# Fitting a helical minibinder to a PIN domain

The chemical problem at this site was to cover a hydrophobic patch while accommodating the polar groups around it. The target, a PIN domain-containing protein from unclassified Gammaproteobacteria, presented leucine, valine and aromatic side chains, bordered by glutamate, glutamine, threonines and histidines. The binder was an 83-residue helical miniprotein.

Target sequence: MKGIDTNVLVRYLVQDDPAQSIKATHFIERTAHASSIAINGIILCELVWVLESAYHYSRETVVTVLEHILKTKQFHIHEPDILWQSLNGYKNDGADFADYYIAYLNHHQGAEYTVTFDKKAAKCKHFKLL

Starting binder: GRGRFIIFQRLFALLDPDYLPAKFGLEDFSNKSEEERKKIEEKAEAVAKRAAKFFLENGFSEEEAKEAEEEQKRKFEEIRRRN

Modelled complex:
Amino acid sequence: MKGIDTNVLVRYLVQDDPAQSIKATHFIERTAHASSIAINGIILCELVWVLESAYHYSRETVVTVLEHILKTKQFHIHEPDILWQSLNGYKNDGADFADYYIAYLNHHQGAEYTVTFDKKAAKCKHFKLL
Amino acid sequence: GRGRFIIFQRLFALLDPDYLPAKFGLEDFSNKSEEERKKIEEKAEAVAKRAAKFFLENGFSEEEAKEAEEEQKRKFEEIRRRN
């Protein structure tokens, strides 16, 4: 099993840098065929931000991309249930994906709730406005 | 747009269990019997058709889905010629 960072994943998905995208494609597809690739929630939070803020993809597109990533058998997803819960929250409401991930991660650690100053985040399950 | 098409090509490549040529012997094609080559070509065509289906399921037009199918066919043919 080998890991990738967010930038490698972005080069692979977006294909916008001739040299780096070719290298990312060869590495990811070769490694996925022979073994598995480690993905965690930090990578996915960063990916959502990049696709929305840098590449201006719609929320609907980003949700679909994440669903397919989470279904990819060659990706070893750390704590996938937390990520699926976060994605479902992100799909149905207006807060950032990372807000849902923070709340669900804290909840799975035994937190009763997570406090926030962000009014949008406070609408999420497991958050309370401070 | 073209950006979304490219992303979904990469997603299909990860999701399809028979996507990579090494999986069904395209890299050693010249050493296969005629019957084995025929089966490999049938598998490659099936992957291309599944690419079209994947694109339709994800909201792409029939024209875009056909482009995805044709791209898969070109990719397999290119790899076959090199091996």
């Amino acid at each position: 099993m080998k890991g990738i960072d967010t930038n490698v994943l972005v080069r692979y998905l977006v294909q916008d840098d001739p040299a780096q995208s070719i290298k990312a494609t060869h590495f990811i597809e070769r490694t996925a065929h022979a073994s598995s690739i480690a993905i965690n929630g930090i990578i996915l939070c960063e990916l959502v931000w990049v696709l929305e803020s840098a590449y201006h993809y719609s929320r609907e597109t980003v949700v679909t991309v994440l669903e397919h990533i989470l279904k990819t058998k060659q990706f070893h997803i750390h704590e996938p249930d937390i990520l699926w819960q976060s994605l479902n929250g992100y799909k149905n409401d207006g807060a950032d994906f990372a807000d849902y991930y923070i709340a669900y991660l804290n909840h799975h650690q035994g937190a009763e709730y997570t406090v926030t100053f962000d009014k949008k985040a406070a609408k999420c399950k497991h958050f309370k406005l401070l | 747009g073209r950006g979304r098409f490219i992303i979904f090509q990469r997603l299909f490549a990860l999701l399809d269990p028979d996507y990579l040529p090494a999986k069904f012997g395209l890299e050693d094609f010249s050493n296969k019997s005629e019957e084995e080559r025929k089966k490999i070509e049938e598998k490659a065509e099936a992957v291309a058709k599944r690419a079209a289906k994947f694109f339709l399921e994800n909201g792409f037009s029939e024209e875009e889905a056909k482009e995805a199918e044709e791209e898969q066919k070109r990719k397999f043919e290119e790899i076959r010629r090199r091996n």

All structures here are models, and every statement about binding is a prediction drawn from the modeled interface, not a measurement.

At the start, the binder's first helix laid Ile7, Phe8, Leu11, Leu14 and Leu15 against the target, while its Arg10 formed a salt bridge with target Glu29. The second helix lay by target Glu29 and His33, and the third reached target His68. This design was the first running best.

## Variant 1: p.Gln9Met

Predicted binding was essentially unchanged by p.Gln9Met. Binder position 9, in the first helix, made no steady target contact as either glutamine or methionine, so the added hydrophobicity apparently had nothing to act on. Binder Lys23 lost its packing against target His33 at no evident cost. The starting design remained the running best.

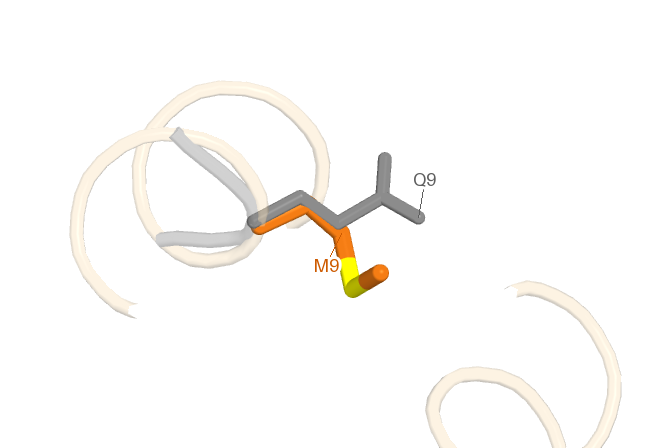
The p.Gln9Met substitution, with the old side chain gray and the new one orange; target residues, blue in the close-ups, are too distant to appear here. In every panel, a dashed line is a polar contact in that particular model; the description keeps to bonds found in a majority of the models.

## Variant 2: p.Leu11Tyr

The p.Leu11Tyr substitution was predicted to weaken binding greatly. Binder Leu11 had sat in the middle of the hydrophobic patch, against target Leu13, Val65 and His68. With tyrosine there, the complex could not be modeled reliably, leaving no new contacts to interpret. A rigid ring with a polar tip plausibly suited this spot less well than a compact aliphatic side chain. Leucine stayed.

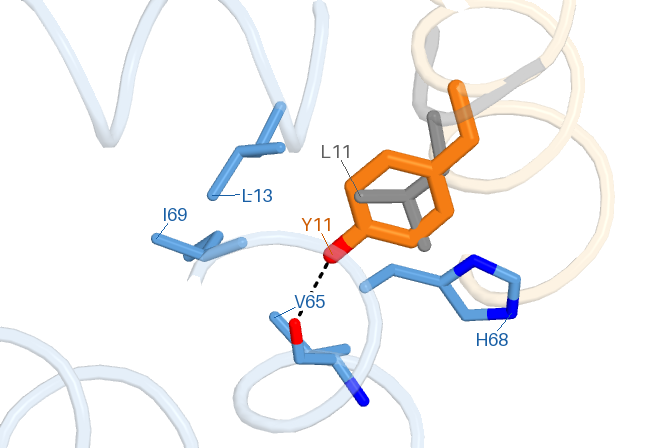
The p.Leu11Tyr substitution beside target Leu13, Val65, His68 and Ile69.

## Variant 3: p.Phe5Met

With p.Phe5Met, predicted affinity rose sharply. Neither side chain at this first-helix position held a steady contact with the target. The differences appeared in the binder's second helix: Leu20 gained packing on target Ala32, Phe24 settled against target Glu29, and Lys23 exchanged its contact with target His33 for a salt bridge to Glu29. A flexible methionine may have let the helices sit differently, although the contacts did not reveal how. This variant became the running best.

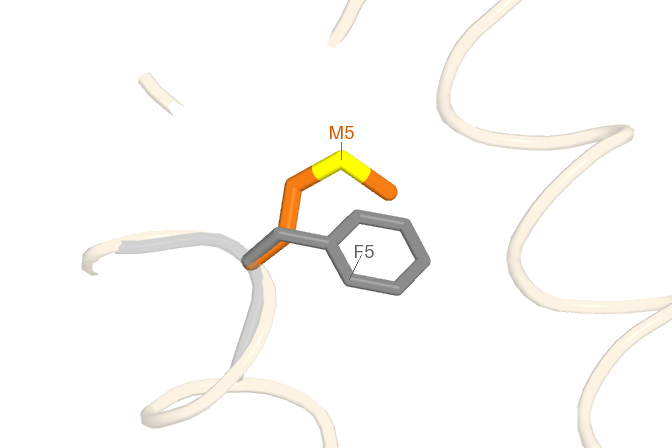
The p.Phe5Met substitution, with no target residue near enough to be drawn.

## Variant 4: p.Leu15Phe/p.Pro21Ala

The pair p.Leu15Phe/p.Pro21Ala was predicted to bind about as well as the running best. Binder Leu15, at the end of the first helix, had rested on target His68, Lys71 and Thr72, and phenylalanine kept no steady hold there. In the second helix, Ala21 only grazed target His33, as proline had. Binder Leu14 gained contact with target Ile28, so either that offset the loss or the Leu15 contacts contributed modestly. Neither substitution was kept.

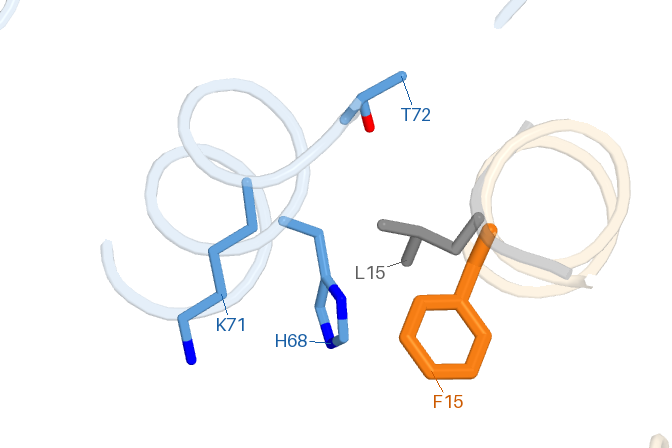
The p.Leu15Phe substitution near target His68, Lys71 and Thr72.

## Variant 5: p.Leu11Tyr/p.Leu15Ala

Predicted binding was much weaker for p.Leu11Tyr/p.Leu15Ala. This time binder Tyr11 could be placed: it touched target Leu13, Val65 and His68 and hydrogen-bonded to the Val65 backbone. Binder Ala15, however, made none of leucine's contacts, and binder Phe8 came away from Val65. Since tyrosine alone had already fared badly, the alanine need not have been responsible. A new hydrogen bond was no guarantee of a better fit, and the pair was dropped.

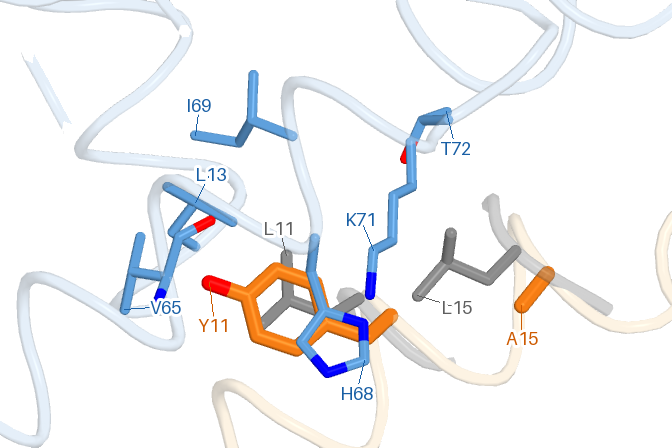
The p.Leu11Tyr/p.Leu15Ala substitutions with target Leu13, Val65, His68, Ile69, Lys71 and Thr72.

## Variant 6: p.Arg10Gln/p.Phe24Trp

Predicted affinity held roughly level with p.Arg10Gln/p.Phe24Trp. Binder Gln10 gave up the salt bridge to target Glu29 but still hydrogen-bonded to target Tyr12 and packed along Tyr12, Leu13 and Gln15. Binder Trp24 kept phenylalanine's contacts with target Glu29 and His33, though not with Arg30.

Elsewhere, binder Leu20 left target Ala32 and His33, while binder Arg4 gained a hydrogen bond to target Thr61, and binder Ile7 and Leu14 reached target Val14 and Ile28, respectively. The salt bridge thus seemed dispensable, at least amid these compensations. The running best stood.

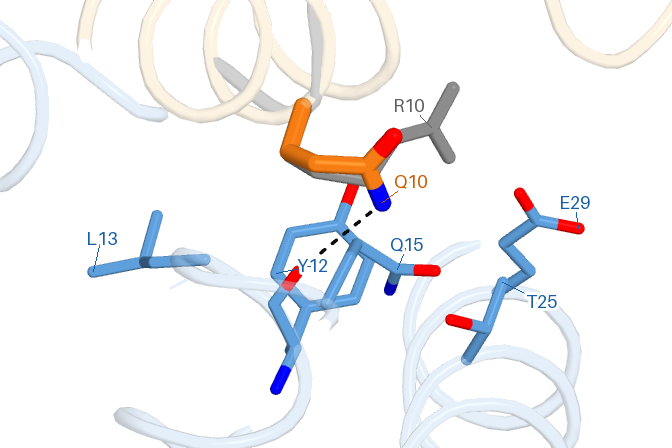
The p.Arg10Gln substitution among target Tyr12, Leu13, Gln15, Thr25 and Glu29.

## Variant 7: p.Leu11Met/p.Phe24Ile

The combination p.Leu11Met/p.Phe24Ile was predicted to bind far worse. Binder Met11 kept target Leu13 and His68 but traded Val65 for Ile69. Binder Ile24 lost the ring's packing on target Glu29, Arg30 and His33. The binder also lost its Lys23 salt bridge and its contacts from Leu15 to target Lys71 and from Leu20 to target Ala32, although its Arg4 hydrogen-bonded to target Thr61. With both helices disturbed, the cost could not be assigned to one substitution, and both were discarded.

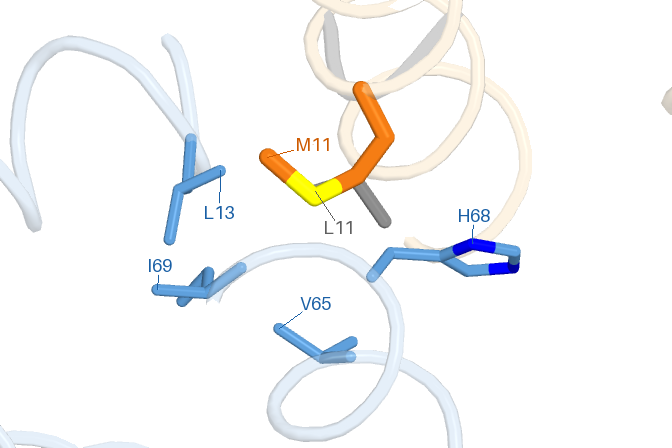
The p.Leu11Met substitution against target Leu13, Val65, His68 and Ile69.

## Variant 8: p.Leu20Ile

Predicted affinity fell steeply with p.Leu20Ile. Binder Leu20 had packed against target Glu29, Ala32 and His33, whereas its isomer had no lasting contact with the target. Isoleucine branches at the β-carbon, which puts its bulk nearer the backbone and is less favorable in a helix. Shape therefore seemed to matter here beyond hydrophobicity alone. Leucine was retained.

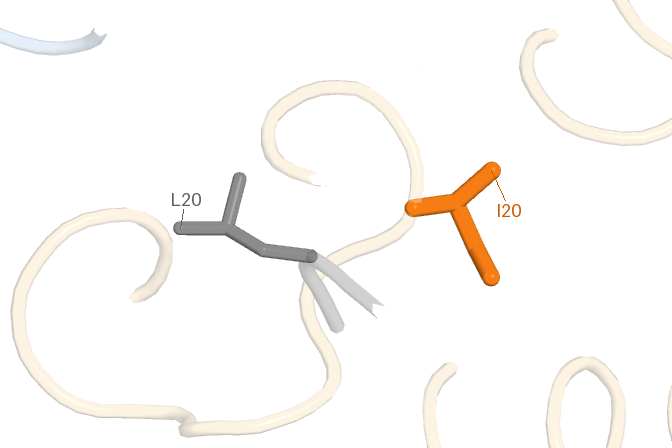
The p.Leu20Ile substitution, with the old binder laid onto the new pose and no target residue close enough to be drawn.

## Variant 9: p.Leu11Trp/p.Leu15Glu

Together, p.Leu11Trp/p.Leu15Glu were predicted to weaken binding severely. No trustworthy pose emerged to show what replaced the binder leucines' contacts along target Leu13, Val65, His68, Lys71 and Thr72. Tryptophan may have crowded the spot that had already disfavored tyrosine, and glutamate brought a charge that is costly to bury. Their effects could not be separated, and neither was carried forward.

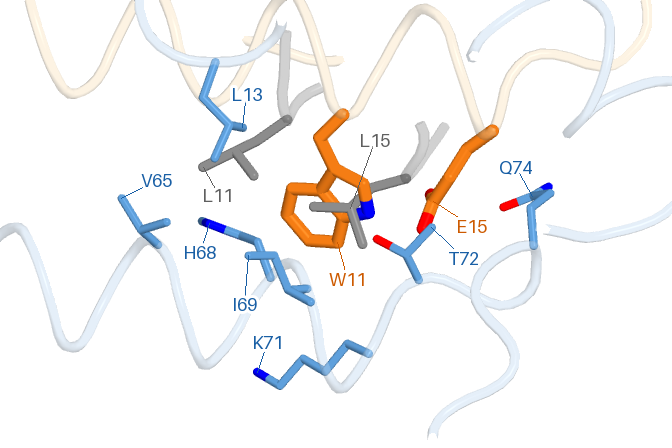
The p.Leu11Trp/p.Leu15Glu substitutions with target Leu13, Val65, His68, Ile69, Lys71, Thr72 and Gln74.

## Variant 10: p.Lys73Arg

The p.Lys73Arg substitution made no appreciable difference to predicted binding. Binder position 73 lay in the fourth helix, and neither residue engaged the target steadily. That was consistent with a swap that preserved charge outside the interface. The running best was unchanged.

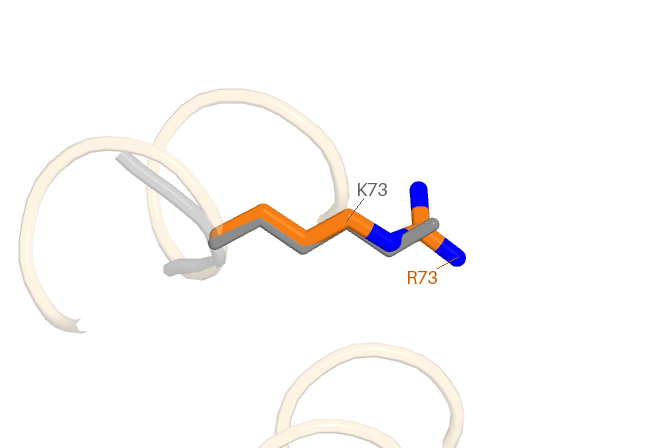
The p.Lys73Arg substitution, too far from the target for any of its residues to be drawn.

## Variant 11: p.Arg4Lys/p.Pro21Asp

The pair p.Arg4Lys/p.Pro21Asp was predicted to strengthen binding. Binder Lys4, early in the first helix, kept arginine's packing on target Thr61 and added a backbone hydrogen bond to target Tyr57. Binder Asp21 hydrogen-bonded to target His33, which proline had only brushed; a carboxylate is a natural acceptor for an imidazole NH.

Binder Ile7 and Leu14 also reached target Val14 and Ile28, but those contacts had appeared in variant 6 without a net gain. The new hydrogen bonds were therefore the likelier explanation, though neither substitution was tested alone. Both joined Met5 in the new running best.

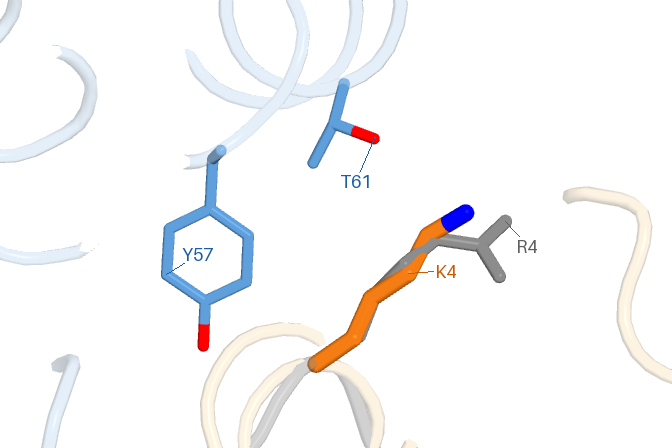
The p.Arg4Lys substitution beside target Tyr57 and Thr61.

## Variant 12: p.Phe8Ser

With p.Phe8Ser, the binder was predicted to bind worse. Its Phe8 had spread from the first helix across target Thr64, Val65 and His68. Serine made no steady contact, and the backbone hydrogen bond from binder Lys4 to target Tyr57 also disappeared. The ring probably both covered nonpolar surface and steadied this end of the helix, so a small polar residue was a poor replacement. Phenylalanine stayed.

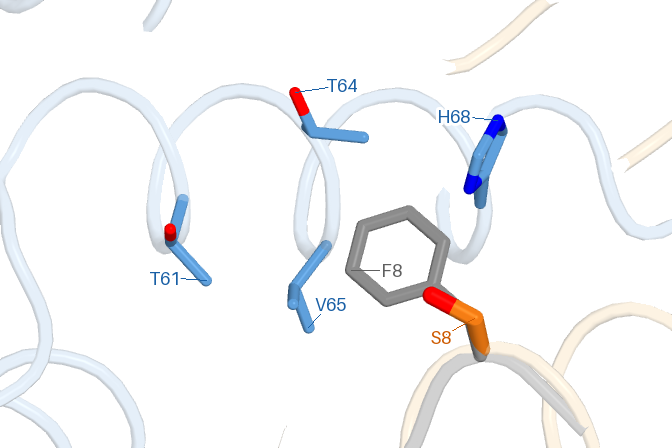
The p.Phe8Ser substitution facing target Thr61, Thr64, Val65 and His68.

## Variant 13: p.Leu14Asp/p.Leu15Asn

Predicted binding was weaker with p.Leu14Asp/p.Leu15Asn. Binder Leu14 had nestled among target Tyr12, Ile28, Thr72 and Phe75, with a backbone hydrogen bond to Gln74. Aspartate kept only Tyr12 and Phe75, hydrogen-bonding to the former. Binder Asn15 replaced leucine's packing with a hydrogen bond to target Thr72.

Further along the helix, binder Ile7 lost target Leu13, Phe8 lost target His68, and Arg10 lost its backbone hydrogen bond to target Tyr12. The new polar bonds apparently did not repay the lost packing and the cost of shedding water. The pair was not kept.

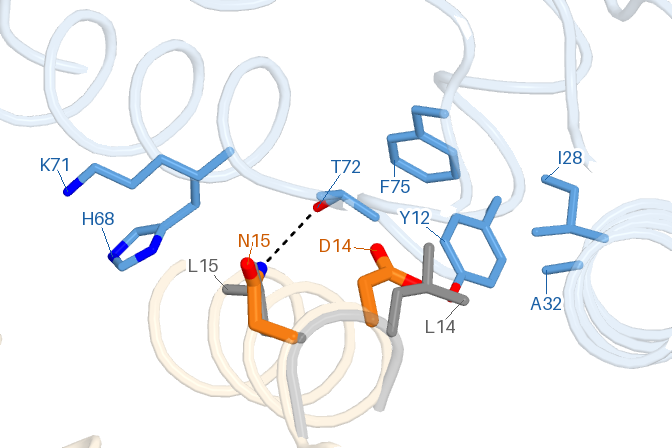
The p.Leu14Asp/p.Leu15Asn substitutions among target Tyr12, Ile28, Ala32, His68, Lys71, Thr72 and Phe75.

## Variant 14: p.Arg10Leu/p.Phe54His

Predicted affinity fell markedly with p.Arg10Leu/p.Phe54His. Binder Leu10 still packed on target Tyr12, Leu13 and Gln15, but had neither the Glu29 salt bridge nor the backbone hydrogen bond to Tyr12. In the binder's third helix, His54 lost phenylalanine's contact with target His68. Binder Phe8 shifted from His68 toward target Thr61, and binder Ile7 and Leu14 released target Val14 and Ile28.

Glutamine at position 10 had also lacked the salt bridge, so the missing hydrogen bond or the uncovering of His68 seemed more likely causes. The running best was retained.

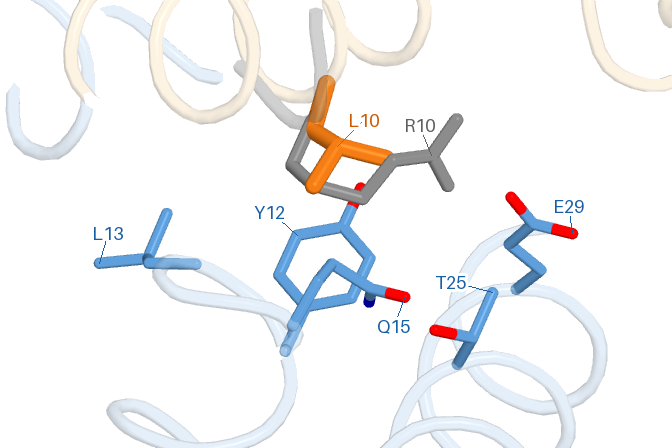
The p.Arg10Leu substitution among target Tyr12, Leu13, Gln15, Thr25 and Glu29.

## Variant 15: p.Gln72Thr/p.Lys73Arg

For p.Gln72Thr/p.Lys73Arg, predicted binding stayed about the same. These neighbors in the binder's fourth helix had no steady target contact before or after, in keeping with the result for p.Lys73Arg alone. Neither substitution was adopted.

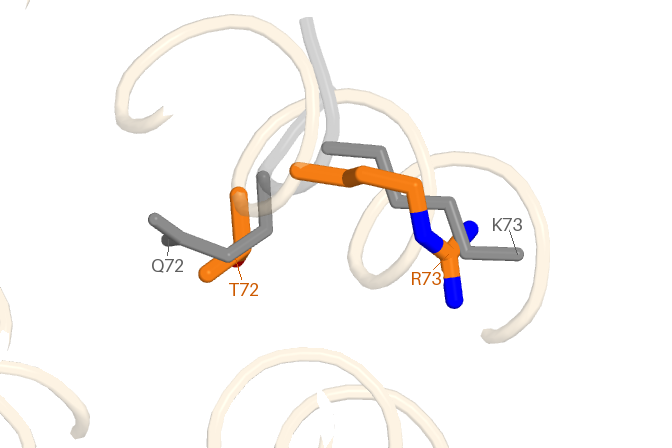
The p.Gln72Thr/p.Lys73Arg substitutions, with no target residue within drawing range.

## Variant 16: p.Lys23Leu

The p.Lys23Leu variant was predicted to bind much like the running best. In the binder's second helix, leucine preserved lysine's packing on target Glu29 but could not form its salt bridge. That ion pair seemed to add little, as often happens where water competes for the charges. Lysine stayed.

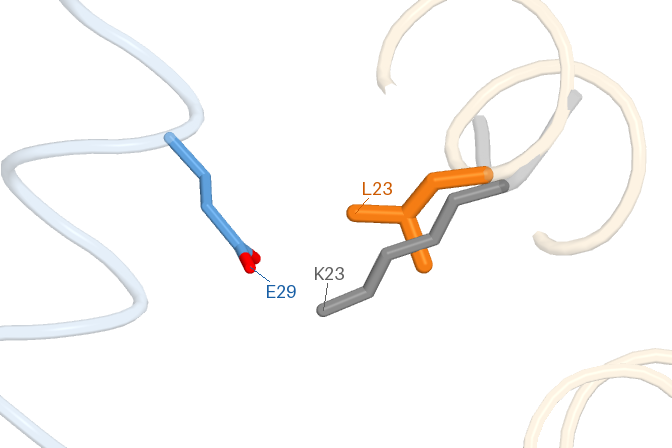
The p.Lys23Leu substitution next to target Glu29.

## The final design

The best design overall was variant 11, carrying p.Arg4Lys/p.Phe5Met/p.Pro21Asp. Its interface was modeled with confidence, and it was predicted to bind far better than the starting design.

Final binder: GRGKMIIFQRLFALLDPDYLDAKFGLEDFSNKSEEERKKIEEKAEAVAKRAAKFFLENGFSEEEAKEAEEEQKRKFEEIRRRN

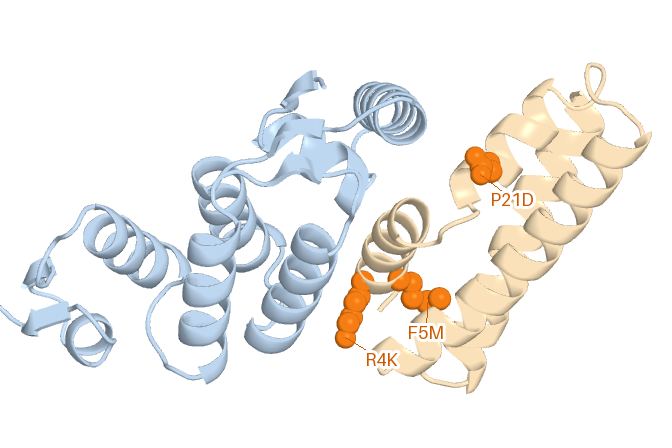
The whole final complex, with the target pale blue, the binder pale orange and the side chains that differ from the start shown as orange spheres.

## What this target wants from a binder

The predictions favored a closely fitted hydrophobic face on the binder's first helix: leucine at 11 against target Leu13, Val65 and His68, a broad nonpolar side chain such as phenylalanine at 8, and nonpolar residues at 14 and 15, with 15 apparently allowing some latitude. In the second helix they favored leucine at 20 and, less certainly, an aromatic ring at 24, both by target Glu29 and His33.

Around that core, they favored binder Lys4 and Asp21 as a pair, hydrogen-bonding to target Tyr57 and His33. Arginine or glutamine at binder position 10 preserved the bond to target Tyr12, and binder Phe54 helped cover target His68. Neither salt bridge to target Glu29 appeared essential. Methionine at binder position 5 was strongly favored despite making no steady target contact, while the changes tried at 9, 72 and 73 were neutral.

The clearest things to avoid, according to the predictions, were tyrosine at binder position 11, isoleucine at 20, serine at 8, and short polar side chains at 14 and 15 together. Every variant that replaced binder Leu11 was predicted to bind far worse, even when it gained a hydrogen bond.